Designing a minibinder against an Algoriphagus UPF0158 family protein

The target is a UPF0158 family protein from Algoriphagus sp.: MNLTQKQIAEIADWLDCGMTCYFHRPTGEIEWHPNPEDPFFDPEPWEQVIEKIENDWGNYERFEKMDSREVFEVMENFAHFISDLKFRERILDRLSNRKPFQNFKILIDSSAYREDWFDFKKEAYIQYVKRLIEERE

The starting binder is: DQEDRLDEFERMVAAFLAKFRNLDRLIEKRDDSPDGPGDDSPPDSDDEEDALFEAADNLDQLFRKFKRKLEEFRKERKKKEKKKKQ

The predicted pose of the binder on its target:
Amino acid sequence: MNLTQKQIAEIADWLDCGMTCYFHRPTGEIEWHPNPEDPFFDPEPWEQVIEKIENDWGNYERFEKMDSREVFEVMENFAHFISDLKFRERILDRLSNRKPFQNFKILIDSSAYREDWFDFKKEAYIQYVKRLIEERE
Amino acid sequence: DQEDRLDEFERMVAAFLAKFRNLDRLIEKRDDSPDGPGDDSPPDSDDEEDALFEAADNLDQLFRKFKRKLEEFRKERKKKEKKKKQ
């Protein structure tokens, strides 16, 4: 299965937004919807998309977002790229505590590194999608 | 093409609403907890609270993607307006 870099980036973007994503092998079309396993998922706005995929299931490749452990690793890797040594040590300390996502996000959202984090996570998702494609060969 | 672009924006709005409703319900579930002073809550409630911030990060990315697509739409309209006047 050969996806273009543009298709890989598009899938990665949707996963980074918390969506489930599908690649249609015959056409190269990308479909997405919110995760049906979310506790309060409402299928009504998405019924046509879901039915479309189900009616041609054998031609769709499904992509799921990273689990929380995988995202934690991305946060930890990002912390090592922070140039401000005091802030880096603060982030790494907070990641070792309970509620690591909350602690990370509170600090990052109020910092000059917020946009760097978004860019880093997007790149990590691109590499994640490439790995998933390789594993399915 | 304009109709395809509207459908894309409508789907993104539906995705925003789905994420906001999910966050709102998770927040209501946490607020309905019995009065628990401080951070002595069980570890499972820590995971649920942490999930709120993971979901908020996903929502930040969805908003960034929406702004990028809106800017692309504005550039395309300006291009077409220039072409018509020439």

Every statement about binding comes from a prediction of the interface, and structures and outcomes alike are computed, not measured.

Q: With the starting binder as the template, what does the substitution F53Y in helix 2 do?

A: It is computed to be neutral, so the template stays. Both rings lie against target F101, Q102 and I106. Tyrosine also reaches target K105, with no evident benefit.

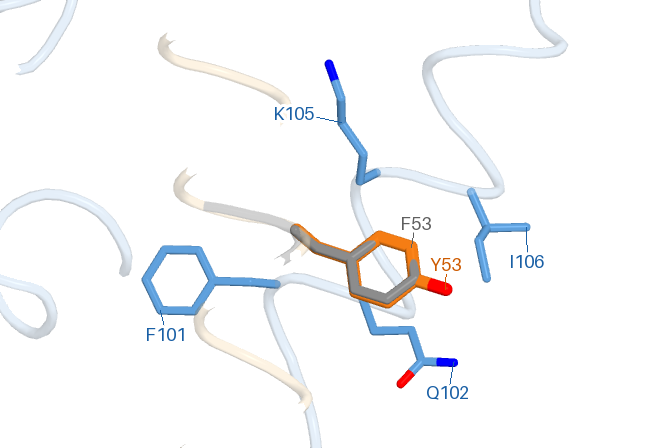
F53Y beside target F101, Q102, K105 and I106, with the old side chain gray, the new one orange and target residues blue. Throughout, dashed lines are the polar contacts of just the one model drawn; the discussion ignores those that don't recur across predictions.

Q: How does R68K, further along helix 2, fare?

A: The variant comes out level and is set aside. Arginine forms a salt bridge with target D13 but sits near the positive target K122. Lysine keeps neither contact, so lost attraction and relieved repulsion may cancel.

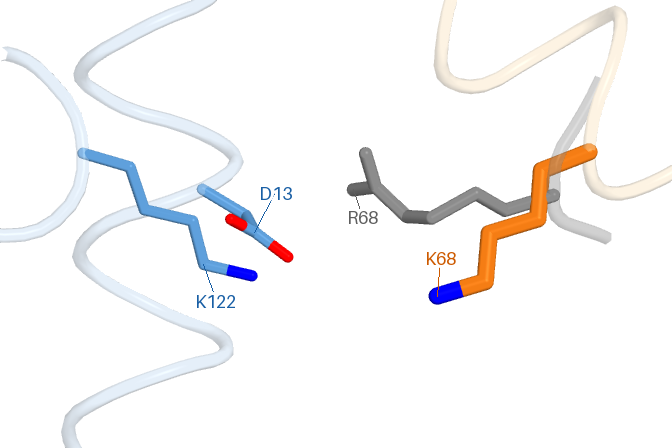
R68K with target D13 and K122.

Q: What follows from N58K in helix 2?

A: The predicted effect is negligible. Like asparagine, lysine hydrogen-bonds to the backbone of target D16 and touches C17 and G18, though it brings its charge close to target K121. The binder keeps N58.

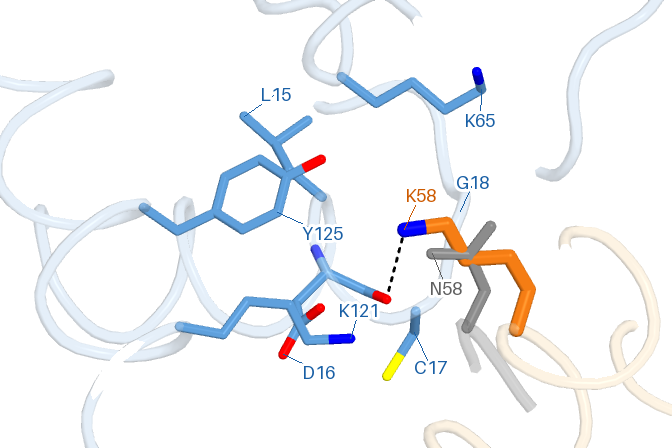
N58K near target D16, C17, G18 and K121.

Q: What about N58L at the same position?

A: It ranks alongside the template, which is retained. Leucine cannot make the side-chain hydrogen bond to target D16 and touches only target G18, suggesting that this bond is dispensable.

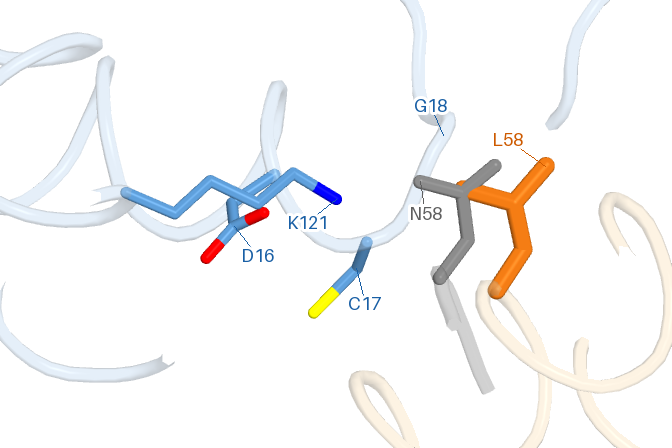
N58L near target D16, C17, G18 and K121.

Q: What happens when D50K reverses a charge early in helix 2?

A: The substitution is computed to be neutral and is not kept. Aspartate hydrogen-bonds to the backbone of target F101 and Q102. In the variant, binder E49 takes over those bonds, while binder D46 loses its salt bridges to target R98 and K99. The lysine rests against target S68 and F101, near the like charge of target K65.

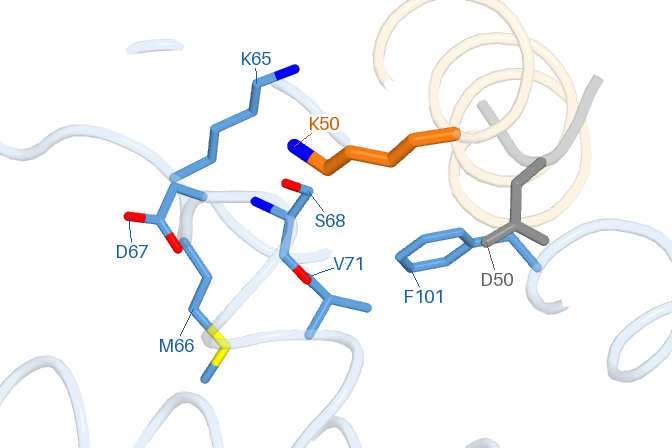
D50K near target K65, S68 and F101, with the old binder laid onto the new pose.

Q: And if the substitution there is D50I?

A: This variant comes out ahead in the prediction and becomes the template. The same rearrangement occurs, with binder E49 taking the backbone bonds and D46 losing its salt bridges. Isoleucine also meets target S68 and F101, but without placing a positive charge by target K65. The comparison suggests that a nonpolar side chain suits this spot beside an aromatic ring.

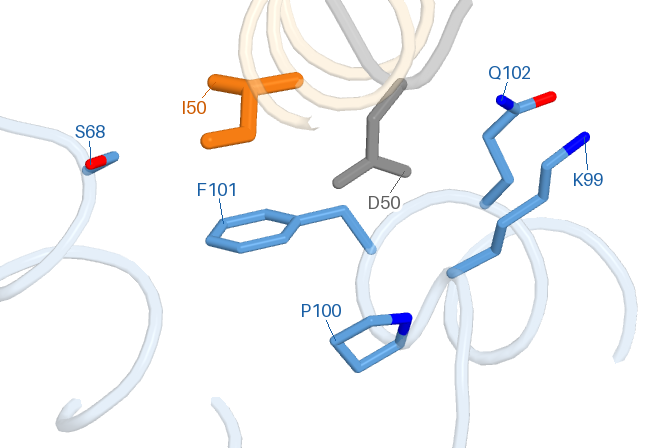
D50I with target S68, K99, F101 and Q102.

Q: What is the effect of shortening the neighboring acid with E49D?

A: The predicted effect is positive, and D49 joins I50 in the template. Aspartate keeps glutamate's contacts with target K99, F101 and Q102, including the backbone bonds, and adds a hydrogen bond to the Q102 side chain. The shorter acid may fit this site more snugly, but the contacts of binder helix 1 also change, so the cause is uncertain.

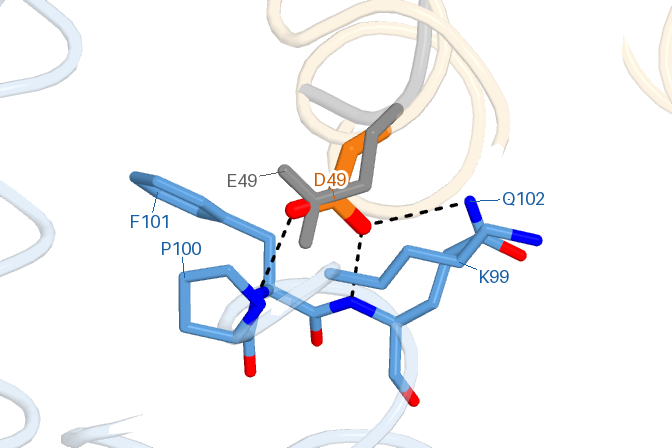
E49D with target K99, P100, F101 and Q102.

Q: How does Q61S in helix 2 compare with this template?

A: It ranks no better or worse, and Q61 stays. Serine remains against target D16 and C17 and trades glutamine's contact with target F118 for a hydrogen bond to K121, apparently an even exchange.

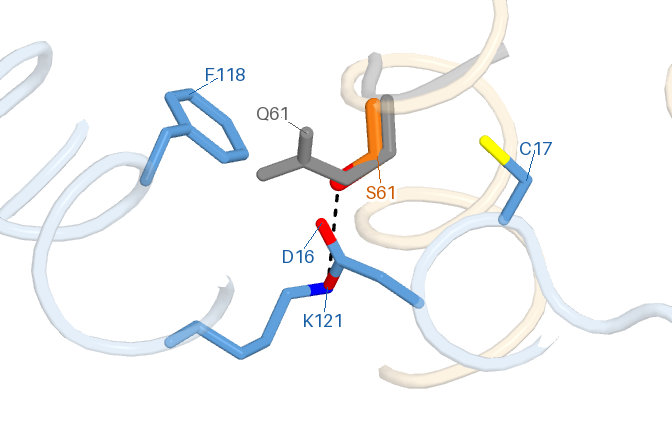
Q61S among target D16, C17, F118 and K121.

Q: What does A14I do in helix 1?

A: The prediction is essentially unchanged, so alanine remains. Alanine touches target P45, and the larger isoleucine extends to W46 as well. Helix 1 regains contacts with target W32 while losing others at F40 and C17, which may offset the added packing.

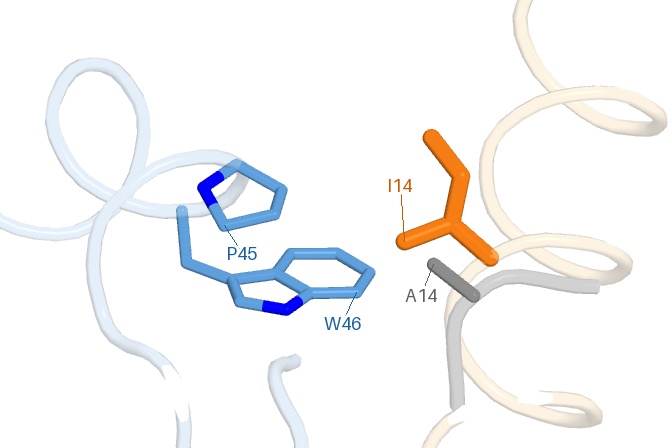
A14I against target P45 and W46.

Q: What comes of P42E, in the loop between the binder's helices?

A: It is computed to be neutral and is left out. Neither proline nor glutamate has a lasting contact with the target, so the new charge has no apparent partner.

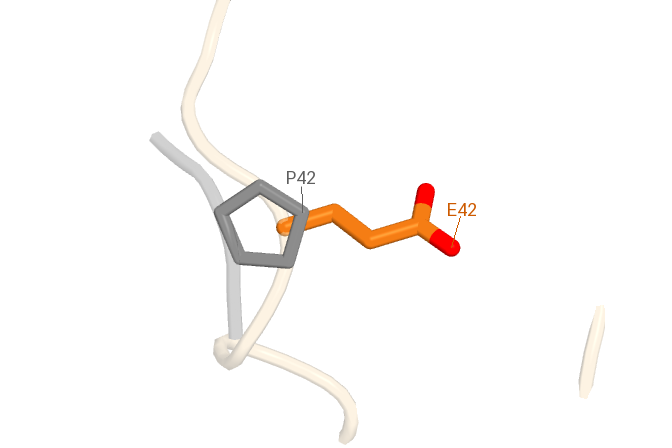
P42E, with no target residue near enough to be drawn.

Q: How do E8M, A18K and N22S in helix 1 fare together with E54K in helix 2?

A: The variant ranks far worse and is dropped. Binder E54 forms a salt bridge with target K65, and lysine turns that pairing into a repulsion. Binder M8 removes a like charge near target E10 but only grazes W32. Binder K18 spreads from target F40 to D38 and F41, and binder S22 loses the contact with target P39. The reversal at position 54 is a plausible cause, but it is not isolated.

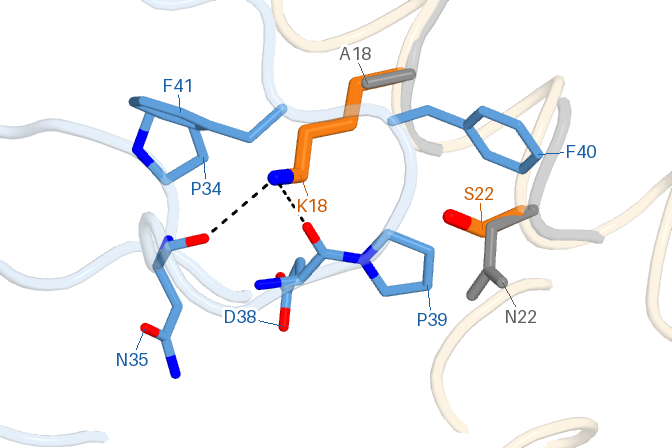
A18K and N22S near target D38, P39, F40 and F41.

Q: What happens with R11F and R21Y in helix 1, plus E54D and D57N in helix 2?

A: The predicted effect is strongly negative, and the template stands. Binder F11 loses arginine's contacts with target W32 and W46. Binder N57 gives up salt bridges to target K105 and K121 and a hydrogen bond to W117, instead hydrogen-bonding to K121 and the D16 backbone. Binder Y21 still meets target F40, and binder D54 still pairs with target K65. The losses at 11 and 57 could both matter, but the whole binder also shifts, which blurs the cause.

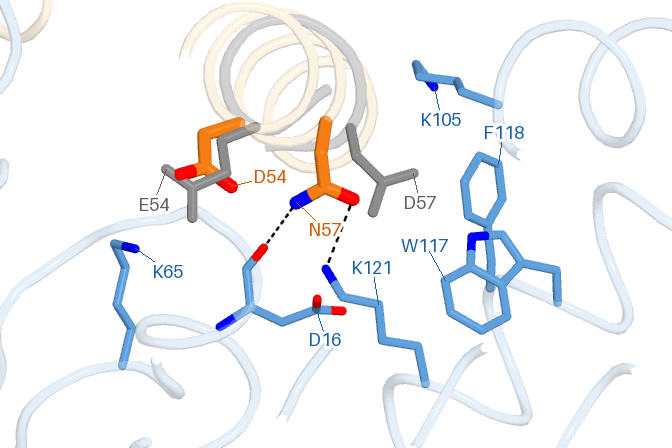
D57N and E54D with target D16, K65, K105, W117 and K121.

Q: What about A18P and R30K in helix 1, with D49E and L52F in helix 2?

A: The combination comes out even and is not adopted. Binder K30 and E49 each lose a hydrogen bond to the side chain of target Q102, although E49 keeps the backbone bonds. Binder P18 stays against target F40, and binder F52 reaches beyond target Q102 to K105. Since glutamate at 49 ranks below aspartate on its own, the other substitutions may compensate.

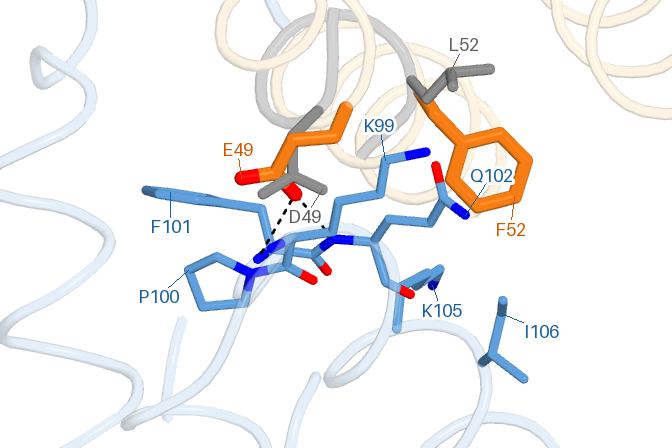
D49E and L52F beside target K99, F101, Q102 and K105.

Q: What does L52I do alone?

A: Its predicted effect is neutral, and the template keeps leucine. Both isomers lean on target Q102, which seems indifferent to where the side chain branches.

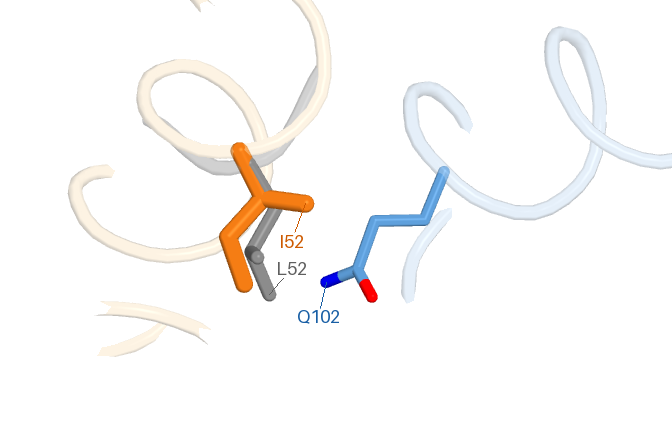
L52I beside target Q102.

Q: How does D49H compare?

A: It ranks level with the template, so D49 stays. Histidine keeps the bond to the backbone of target F101, loses those to Q102 and adds contact with P100. Binder D35 also gains a salt bridge to target K99. These gains may make up for the missing bonds.

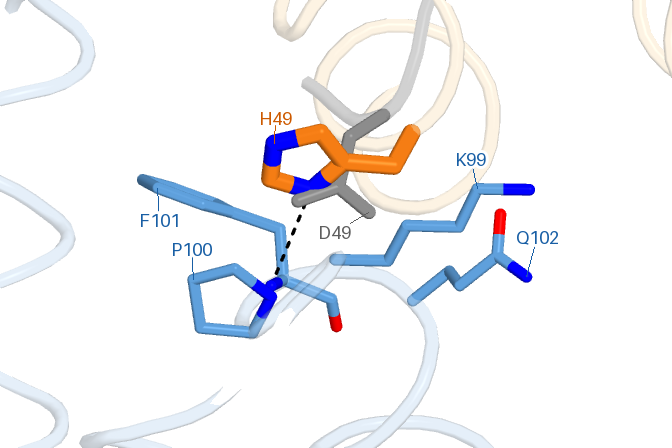
D49H with target K99, P100, F101 and Q102.

Q: What results from R21D in helix 1 with L52K, R64D and K69V in helix 2?

A: The variant comes out far behind in the prediction and is discarded. Binder R64 pairs with target E115 and D119 and lies against F118, whereas aspartate abandons these for a salt bridge to target K122. Binder D21 and K52 still touch target F40 and Q102 respectively, and binder V69 loses only glancing contacts. Putting an acid beside the target's acidic pair is the likeliest cause, though it is not tested alone.

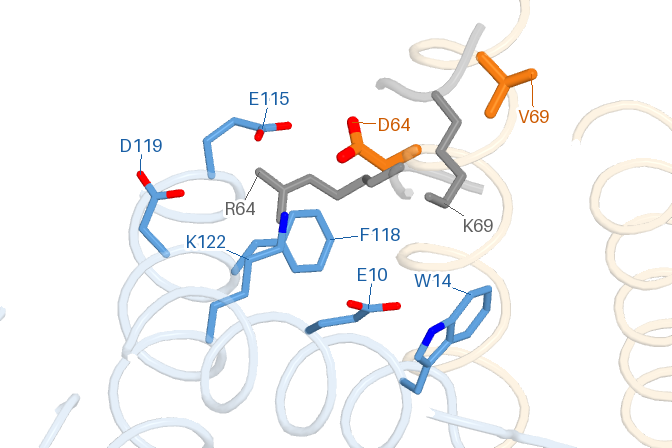
R64D and K69V with target E10, W14, E115, F118, D119 and K122.

Q: What results from L52I, F53Y, A56S and K65L, all in helix 2?

A: The set is computed to be favorable and enters the template. Binder L65 gives up lysine's salt bridges to target E10 and D13 but stays against D13, W14 and C17, where the tryptophan and cysteine may prefer a nonpolar neighbor. Binder S56 meets target K105 more fully than alanine does, while binder D57 loses its bridge to that lysine. Binder Y53 keeps target M75, F101 and K105 but leaves V71 and W117, and binder I52 stays on target Q102. L52I and F53Y are each neutral alone, the latter on an earlier template, which points tentatively to A56S, K65L or a joint effect.

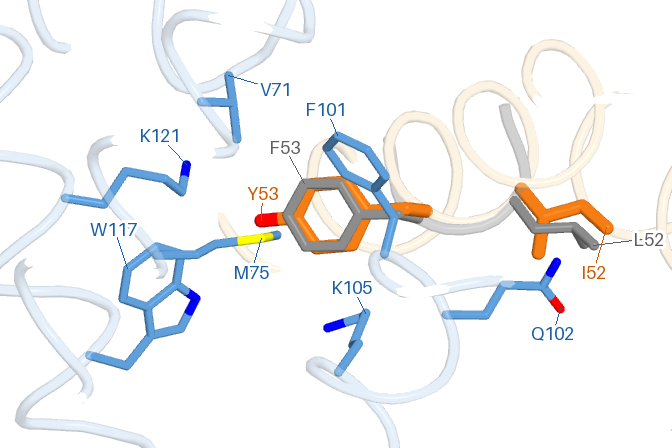
F53Y and L52I among target V71, M75, F101, Q102, K105 and W117.

Q: How does R25Y in helix 1 fare with D49T, N58L and R64Y in helix 2?

A: This variant is computed to be highly unfavorable, leaving the template unchanged. Binder T49 loses the hydrogen bonds to target F101 and Q102. Binder Y64 keeps target F118 but replaces the salt bridges to E115 and D119 with a hydrogen bond to D119. Binder Y25 still meets target F40, and binder L58 touches target G18 as well as C17. The losses at 49 and 64 probably matter most, though their shares cannot be separated.

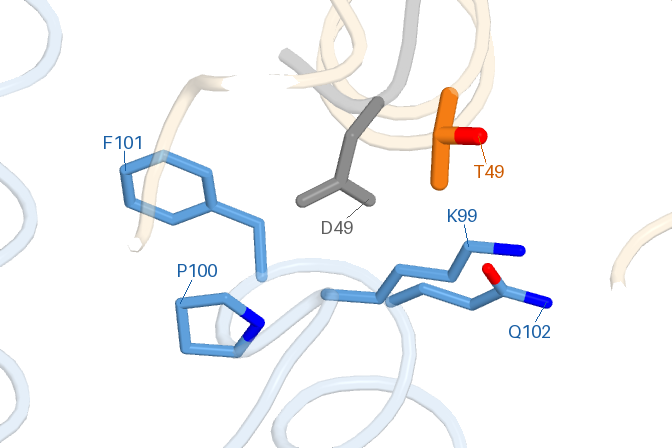
D49T with target K99, P100, F101 and Q102.

Q: What does G38Q do in the binder's loop?

A: It makes no appreciable difference to the prediction and is not kept. Neither glycine nor glutamine engages the target consistently.

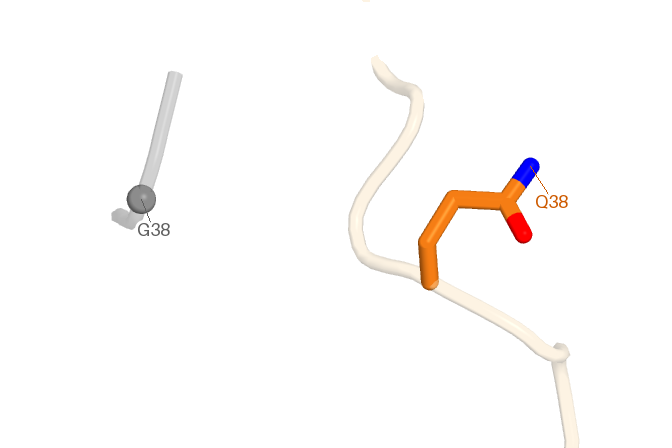
G38Q, with the old binder laid onto the new pose and no target residue near enough to be drawn.

The best design carries E49D, D50I, L52I, F53Y, A56S and K65L. It ranks far better than the start, and its interface is predicted with confidence. Its sequence is: DQEDRLDEFERMVAAFLAKFRNLDRLIEKRDDSPDGPGDDSPPDSDDEDIAIYEASDNLDQLFRLFKRKLEEFRKERKKKEKKKKQ

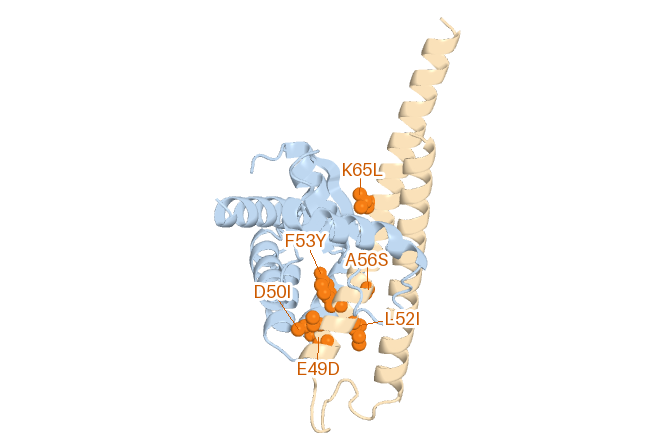
The final complex, with the target pale blue, the binder pale orange and the side chains that differ from the start as orange spheres.

Against this target, the predictions favor a helix 2 that combines nonpolar packing with matched charges. The clearest preferences are isoleucine at binder position 50, against target S68 and F101, and aspartate at 49, bonding to the backbone of target F101 and Q102, with histidine a comparable alternative. Either phenylalanine or tyrosine serves at 53. Serine at 56, beside target K105, and leucine at 65, beside target W14 and C17, are supported only as part of a group.

The favored design also keeps binder E54 opposite target K65, binder D57 opposite target K121, and binder R64 across target E115, F118 and D119. Binder D60 pairs with target K105 and R114 but is never varied. Helix 1 covers target W32 and W46 with its R11 and surrounds target F40. Variants that reverse the charge at 54, replace R11 and D57 together, or remove R64 fall far behind in the prediction, as does the one carrying threonine at 49. Those changes are best avoided, although each comes with other substitutions. The single substitutions tried at binder positions 14, 52, 58, 61 and 68, and at loop positions 38 and 42, leave predicted binding about the same.